# A helical minibinder against bacterial ATPase P

A tryptophan, the only one in the target sequence, sits on a strand at this site on bacterial ATPase P. The rest of the site is made of helices, strands and loops that present glutamates, lysines, an aspartate and backbone hydrogen-bonding groups.

Target sequence: MKTVTIPGWGSIEIKNVVLDLNGTITESGEPIPGILDYLQTLSSKGFKVYILSGDTRGILREKFEHISAVHTVTAETAGAKKAFVESIGPEVTVCIGNGNIDIGMFKISGLSICTIQAEGASANALLHADIVVTHVRQAIDIILDSKKLIATLRR

Starting binder, 78 residues: MSEEERVRRAQRELFERAERLVERIDRIENLRLLRKRIKAAIEDAEEAERSIPGFSREAFMRTLRLLREARERVRRRS

Structure prediction before any mutation:
């Protein structure tokens, strides 16, 4: 858990990190290199880490289930993703995604981050995010380092 | 479950979600987040009224009124 006061923008409290699976922490059906270590680092710093997957029986989902304190959650629709974030306290949640189906959770989360990686991002998702990054590693670094978060959002 | 019961359930769930939002948001210091959450809830109510056949205008206005009052309360705190 982490509370950051950002001059001219507001304060945020972060307990939960929610990441979309496809296109955000994967590329062409494979985990992005190093992502498992980054997710473990988030968990080790006391964040609750959730991965949203529409693939209830997929081999890709299983690759992430082995990380201690990382929770894989089935959410196949935009509504299911939003409902999940609502259930865990959206005000203390960072949502990370790249697609149209992530917009609902972006709209209610305390902080939203859109990733533009090899699979691209929805223009509408980008417009509903607080922060845009070109690699999910950057999103994780911003969450872990208050100075980066403040530098990005301050007015 | 009949179509009418399904619609009434959707109306009730929308109102209850709005109520839970208002209850939690009253404890939140971050006015930007409060404005963001209220805006999203109003958009949800508008979408439900447009997209669910038979959605009651009275039920919609009840939820909308709750959210507009919350929005005004947040504005006054600014």
């Amino acid at each position: 858990m982490k509370t950051v006061t950002i001059p001219g923008w507001g304060s945020i409290e972060i307990k939960n990190v929610v990441l979309d699976l496809n296109g955000t922490i994967t590329e062409s059906g494979e985990p992005i290199p190093g992502i498992l270590d980054y997710l473990q680092t988030l968990s080790s710093k006391g964040f609750k880490v959730y991965i949203l997957s529409g693939d209830t029986r997929g081999i890709l989902r299983e690759k992430f289930e082995h990380i201690s304190a990382v929770h894989t959650v089935t959410a196949e629709t935009a509504g299911a993703k939003k409902a999940f974030v609502e259930s865990i306290g959206p005000e203390v949640t960072v949502c990370i995604g790249n697609g149209n189906i992530d917009i609902g959770m972006f709209k209610i989360s305390g902080l939203s981050i859109c990733t533009i990686q090899a699979e691209g991002a929805s223009a509408n998702a980008l417009l509903h995010a607080d922060i845009v990054v070109t690699h999910v590693r950057q999103a994780i670094d911003i969450i872990l380092d208050s100075k980066k978060l403040i530098a990005t959002l301050r007015r | 479950m009949s179509e009418e019961e399904r619609v009434r359930r959707a109306q009730r769930e929308l109102f209850e979600r709005a109520e839970r939002l208002v209850e939690r948001i009253d404890r939140i210091e971050n006015l930007r987040l409060l404005r963001k959450r209220i805006k999203a809830a109003i958009e949800d109510a508008e979408e439900a009224e447009r997209s669910i056949p038979g959605f009651s205008r009275e039920a919609f206005m009840r939820t909308l009124r709750l959210l507009r009052e919350a929005r005004e309360r947040v504005r006054r705190r600014s």

Nothing was tested at the bench: all structures and effects on binding are a model's predictions.

At the start, the binder's second helix made most of the contacts, meeting the target's W9, K82, E86, P90, E91, F106 to G110 and D130. The first helix and the loop after it added contacts with target S11, E86 and E91. Each mutant carried substitutions in the binder and was compared with the working design, the best one found up to that point.

## The second helix and the loop before it

The first mutant carried L33→I, at a second-helix leucine that packed against target E91 and G110. The modelled interface improved, and this became the working design. The isoleucine kept those contacts and also reached target I12, although the binder's R24 lost its salt bridge to target E86. Branching nearer the backbone may have given a better fit at the same size.

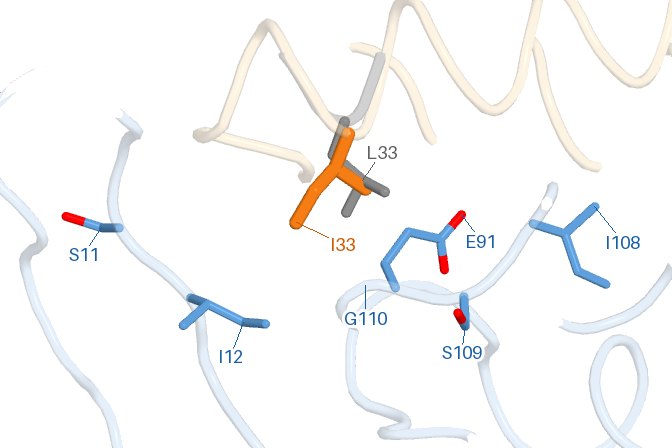
L33→I near target I12, E91 and G110, with the old side chain in gray, the new one in orange and target residues in blue. Each close-up shows one of several predicted models, with close polar atoms joined by dashes; the text goes by what most predictions agree on, which may be fewer bonds.

The next mutant combined I28→R, N30→S, A40→W and E43→W. In the loop, I28 had rested on target E91, while N30 lay against target G10 and S11 and hydrogen-bonded to the S11 backbone. On the second helix, A40 had touched target K107 and E43 had formed a salt bridge with it. Predicted binding was weaker, and the mutant was dropped. The binder shifted, the tryptophans settled against target H128, and positions 28 and 30 lost steady contact. The large rings may have displaced the helix, but the loop substitutions could equally have been responsible.

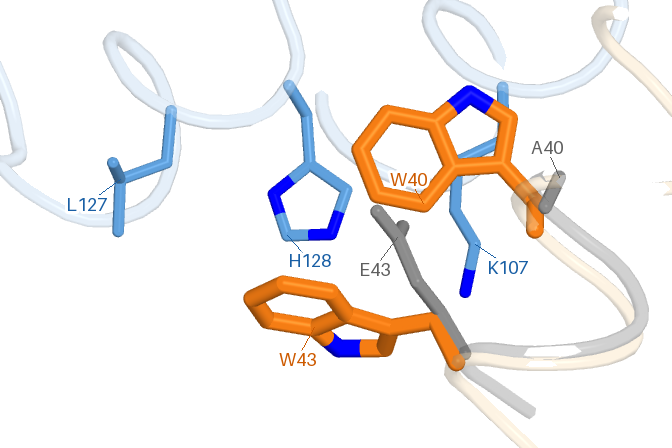
A40→W and E43→W near target K107, L127 and H128, with the old binder laid onto the new pose.

## The N-terminus and first helix

M1→L replaced the N-terminal residue, which had no steady target contact. The substitution was predicted to be neutral and was not kept. Leucine made no contact either. The binder's I33 stopped touching target I12, suggesting that this contact was marginal.

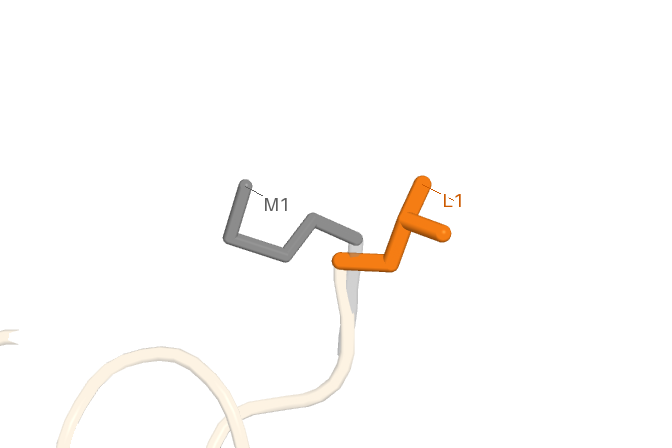
M1→L, with no target residue close enough to draw.

F15→L exchanged a first-helix ring, also out of contact with the target, for a smaller hydrophobic side chain. Predicted binding was unchanged, so the working design stayed as it was. The leucine likewise remained clear of the target.

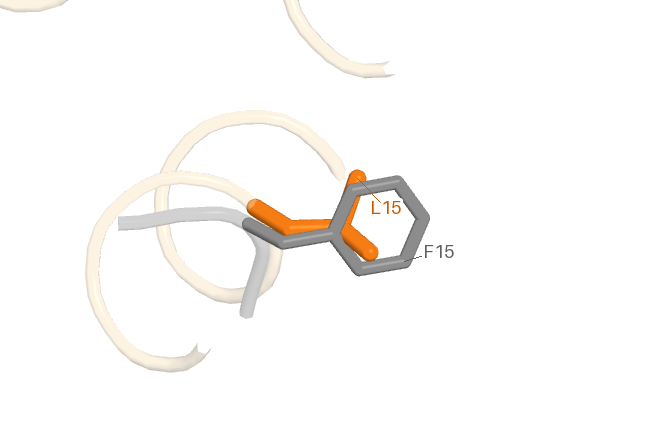
F15→L, with no target residue within drawing range.

E13→Y removed a first-helix glutamate that had no steady target partner. This was predicted to impair binding and was set aside. The tyrosine found no partner, and the binder's R17 now lay close to target K82. Losing the glutamate, one helical turn from R17, may have left that arginine freer to approach a like charge.

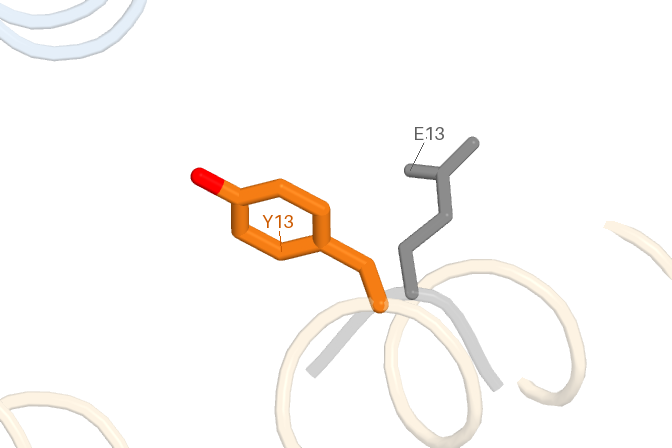
E13→Y, with no target residue near enough to show.

## The target helix bearing K82 and E86

A40→S put a hydroxyl on the second-helix alanine that packed against target K107. The modelled interface neither improved nor deteriorated, and the alanine stayed. The serine hydrogen-bonded to target K82 in place of the K107 contact, possibly an even trade.

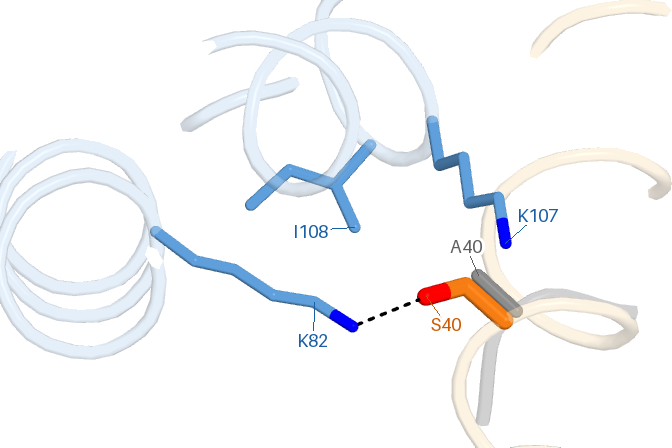
A40→S among target K82, K107 and I108.

A10→L, E13→Y, F15→L and R17→V were then made together, all at first-helix positions lacking steady target contacts. Predicted binding was stronger, and all four entered the working design. Y13 packed against target A83 and E86, and V17 against E86, while the leucines stayed out of contact. The binder's R20 gained a salt bridge to target E86, and its K36 packed against target I108.

Since tyrosine alone had been predicted to impair binding, its surroundings evidently mattered. Replacing R17 plausibly removed repulsion from target K82 and let the first helix lie against the target, though no mutant isolated that substitution.

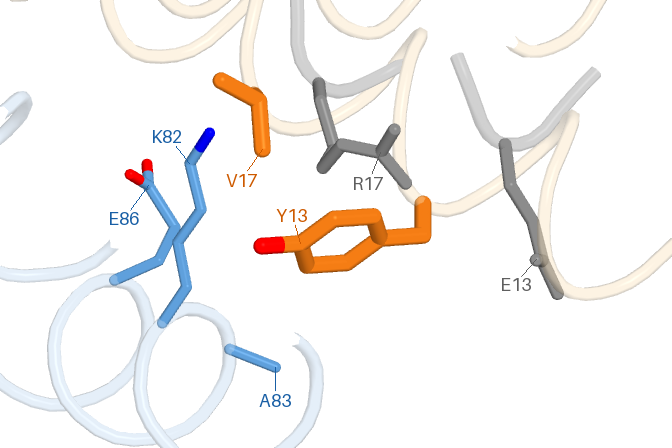
E13→Y and R17→V beside target K82, A83 and E86.

A40→S was tried again in this background, where the alanine still touched target K107. This time it was predicted to be beneficial, and it was carried forward. The serine hydrogen-bonded to target K82 as before, so its own contacts did not explain the difference. The remodelled first helix may have made that bond more useful.

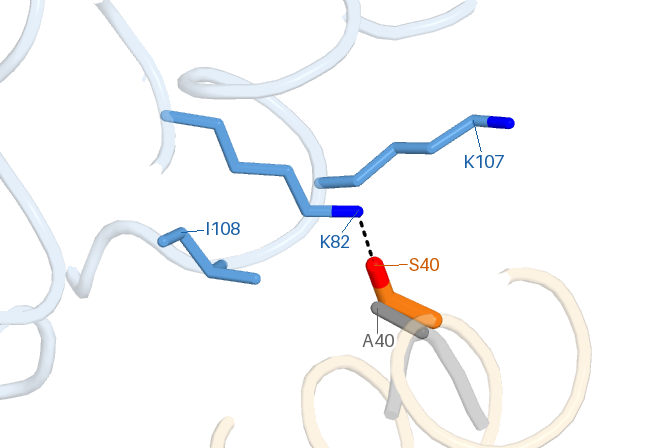
A40→S in the new background, with target K82, K107 and I108.

## Polar contacts across the site

One mutant brought together V17→H, N30→F, R37→N and E43→Y. V17 had packed on target E86, N30 had bonded to the backbone of target S11, and E43 had paired with target K107. R37, on the second helix, had formed salt bridges with target E86 and E91 while lying against P90 and I108. The modelled interface deteriorated sharply, and the mutant was discarded. No reliable pose emerged. Asparagine lacks arginine's charge and reach, but with several polar contacts removed at once, the loss could not be assigned to one position.

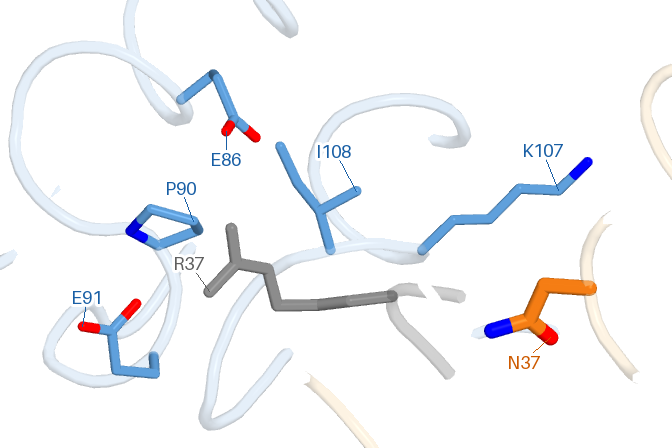
R37→N near target E86, P90, E91, K107 and I108, with the mutant laid onto the earlier pose.

Y13→D, R24→K, N30→S and R32→Y came next. In the working design, Y13 touched target A83, R24 paired with target E91, and N30 bonded to the target's S11 backbone. R32 lay on target W9, hydrogen-bonded to the G110 backbone and formed a salt bridge with D130. Predicted binding was greatly reduced, and none of these was kept.

K24 preserved the salt bridge, S30 bonded to the backbone of target W9, and Y32 packed on W9 and hydrogen-bonded to D130. However, D13 touched nothing steadily, and the binder's V17 and S40 lost their contacts with target E86 and K82. The new hydrogen bonds apparently could not make up for the lost packing and the missing charge pair with D130.

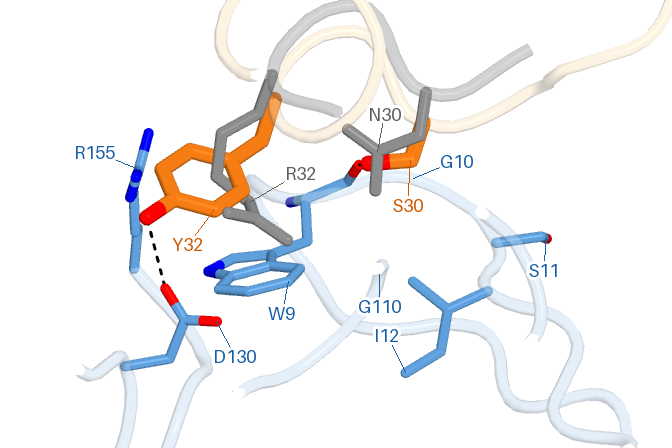
R32→Y and N30→S near target W9, G10, S11, G110 and D130.

## The first and third helices

Y13→E and V17→T, at the residues packing on target A83 and E86, were combined with F60→Y and A70→L, at third-helix positions with no steady target contact. The set was predicted to be strongly deleterious and was rejected. None of the new side chains held a target contact. Despite some gains elsewhere, the binder's R20 and R32 lost their salt bridges to target E86 and D130. The more polar residues probably loosened the first helix from the target, although the third-helix substitutions may have disturbed the fold.

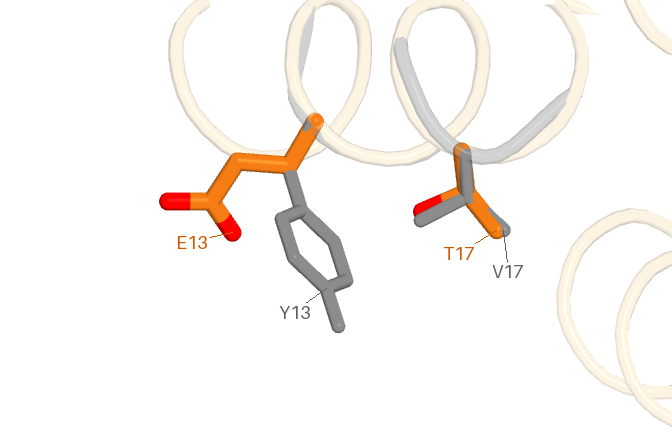
Y13→E and V17→T, with the old binder laid onto the new pose and no target residue close enough to draw.

E23→R reversed a first-helix charge that had no steady target partner. It left predicted binding about the same and was not adopted. The arginine also stayed out of contact, which probably explains the indifference.

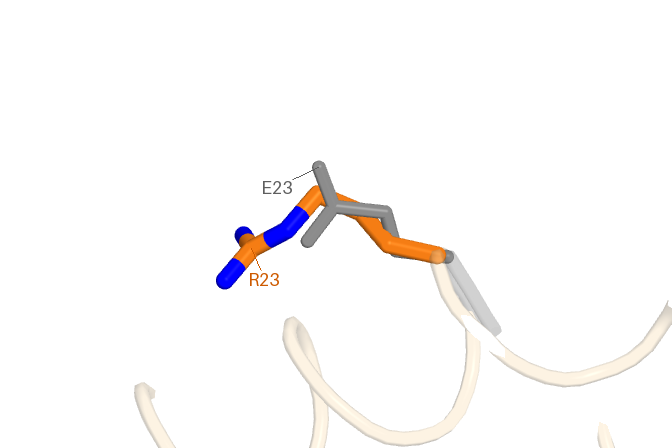
E23→R, with no target residue in drawing range.

## Around target E86 and E91

R37→S was made alone, shortening the side chain that bridged target E86 and E91 and lay against P90 and I108. Predicted binding was far weaker, and the arginine was retained. The mutant could not be placed on the target with confidence. Serine is too short and lacks the charge to hold those glutamates, which suggests that R37 anchored the complex.

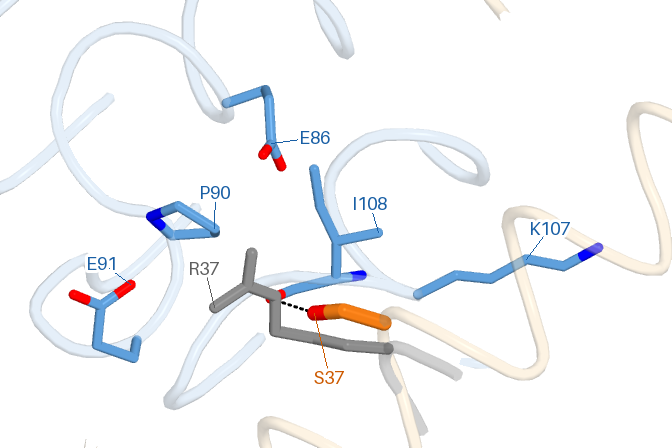
R37→S with target E86, P90, E91, K107 and I108.

Another mutant carried Y13→L, R24→N, R32→L and E43→Q. The tyrosine had touched target A83, and the charged residues had paired with target E91, D130 and K107, respectively, with R32 also meeting W9 and G110. This was predicted to impair binding severely and went no further. The model gave no dependable pose. Neutralizing these salt-bridging residues together was a likely cause, though their individual shares were unknown.

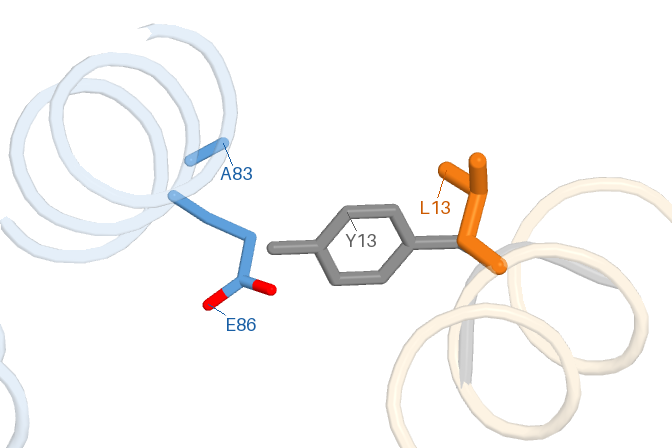
Y13→L near target A83 and E86, with the mutant laid onto the earlier pose.

R37→Y offered a large aromatic side chain in place of the arginine spanning target E86, E91, P90 and I108. The modelled interface deteriorated drastically, so the working design stood. Again there was no trustworthy pose. Taken with the serine mutant, this suggested that bulk and a hydroxyl could not replace a long, flexible cation.

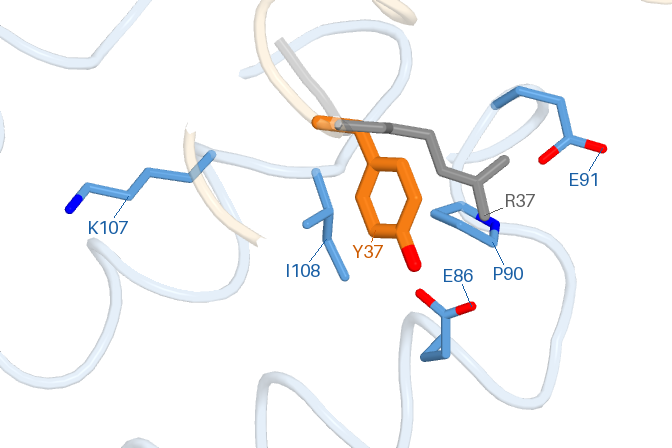
R37→Y near target E86, P90, E91, K107 and I108, with the mutant laid onto the earlier pose.

## Packing against target A83 and G110

Y13→I, I25→A, I33→L and F60→Y formed the next mutant. Y13 had packed on target A83 and I33 on target E91 and G110, whereas I25, in the first helix, and F60 had no steady target contact. Predicted binding was much weaker, and the mutant was abandoned. Its position on the target was unresolved. Leucine at 33 had supported a pose in the starting design, so that reversion alone seemed an unlikely explanation. Loss of the tyrosine or altered packing within the binder may have contributed.

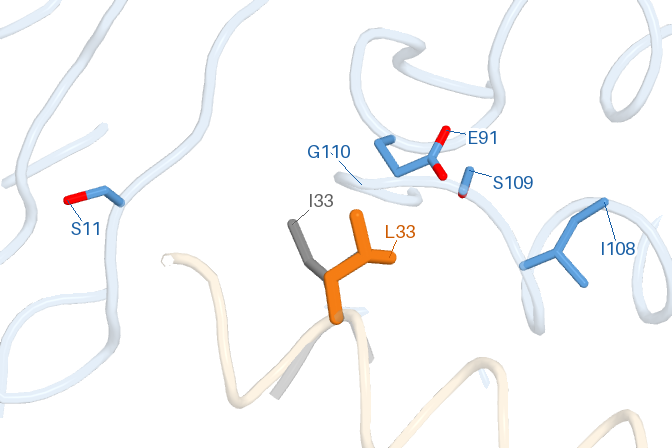
I33→L with target S11, E91, I108, S109 and G110.

Y13→R, V17→R, R24→E and I33→L altered the residues touching target A83, E86, E91, and E91 with G110, respectively. The combination was predicted to be highly deleterious and was not carried forward. L33 kept the packing at its position, but R13 only grazed target A83. R17 paired with target E86 while again approaching K82, and the binder's R37 lost its own bridge to E86. E24 no longer engaged target E91, as expected of like charges. Misplaced charge probably outweighed the new salt bridge.

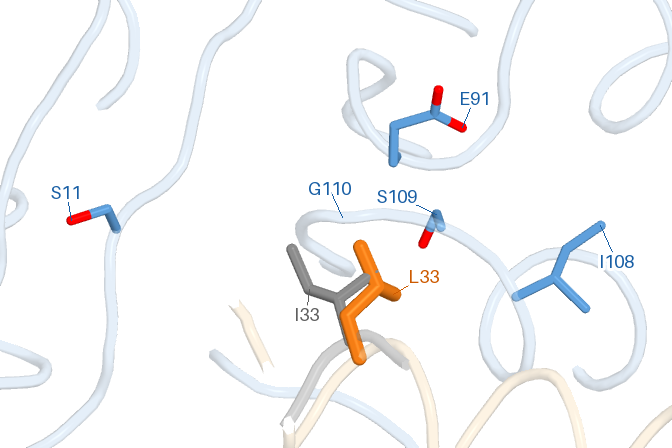
I33→L in this mutant, beside target S11, E91, I108, S109 and G110.

## The contact with target K107

E43→D shortened the second-helix glutamate that paired with target K107. Predicted binding was essentially unchanged, and the glutamate stayed. The aspartate made no steady contact, and the binder's R32 lost its bridge to target D130 and came near R155. Neither lost salt bridge appeared essential in this background.

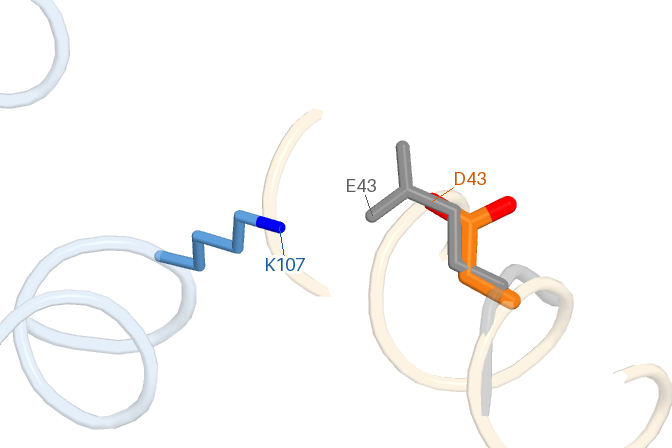
E43→D beside target K107.

## What the target wants

The best design carried A10→L, E13→Y, F15→L, R17→V, L33→I and A40→S. Its predicted binding was far stronger than that of the starting design, and its interface was modelled with confidence.

Final binder: MSEEERVRRLQRYLLEVAERLVERIDRIENLRILRKRIKSAIEDAEEAERSIPGFSREAFMRTLRLLREARERVRRRS

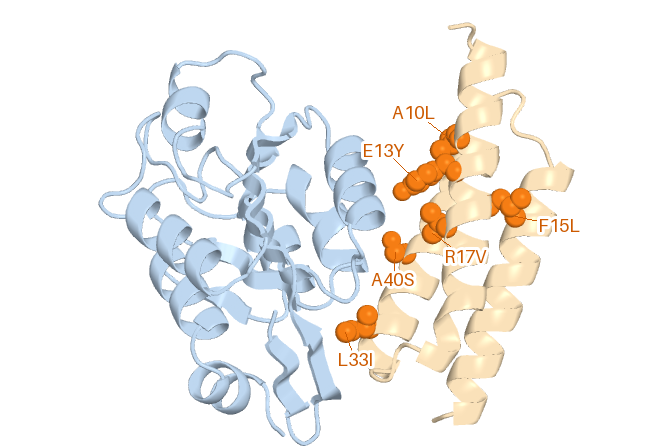
The final complex, with the target in pale blue, the binder in pale orange and side chains that differ from the start as orange spheres.

The predictions favored, above all, arginine at binder position 37, where it paired with target E86 and E91 and packed against P90 and I108. The binder's R20 and R24 added positive charge against the same glutamates. Its R32 and K36 paired with target D130 and bonded to nearby backbone, its N30 held the target's S11 backbone, and its D44 paired with target K82. These supporting residues were never substituted singly, so their individual importance remained uncertain.

For packing, the predictions favored isoleucine at binder position 33, against target E91 and G110, and tyrosine at 13 together with valine at 17, against target A83 and E86. With that first helix in place, a small hydroxyl at 40 suited target K82. Binder positions 1, 15, 23 and 43 tolerated the single substitutions tried.

The predictions argued against serine or tyrosine at binder position 37, and against tyrosine at 13 while arginine remained at 17, near target K82. More tentatively, because the evidence came from combined substitutions, they disfavored charged residues at 13, an acid at 24 facing target E91, tryptophans at 40 and 43, and the removal of several salt bridges at once.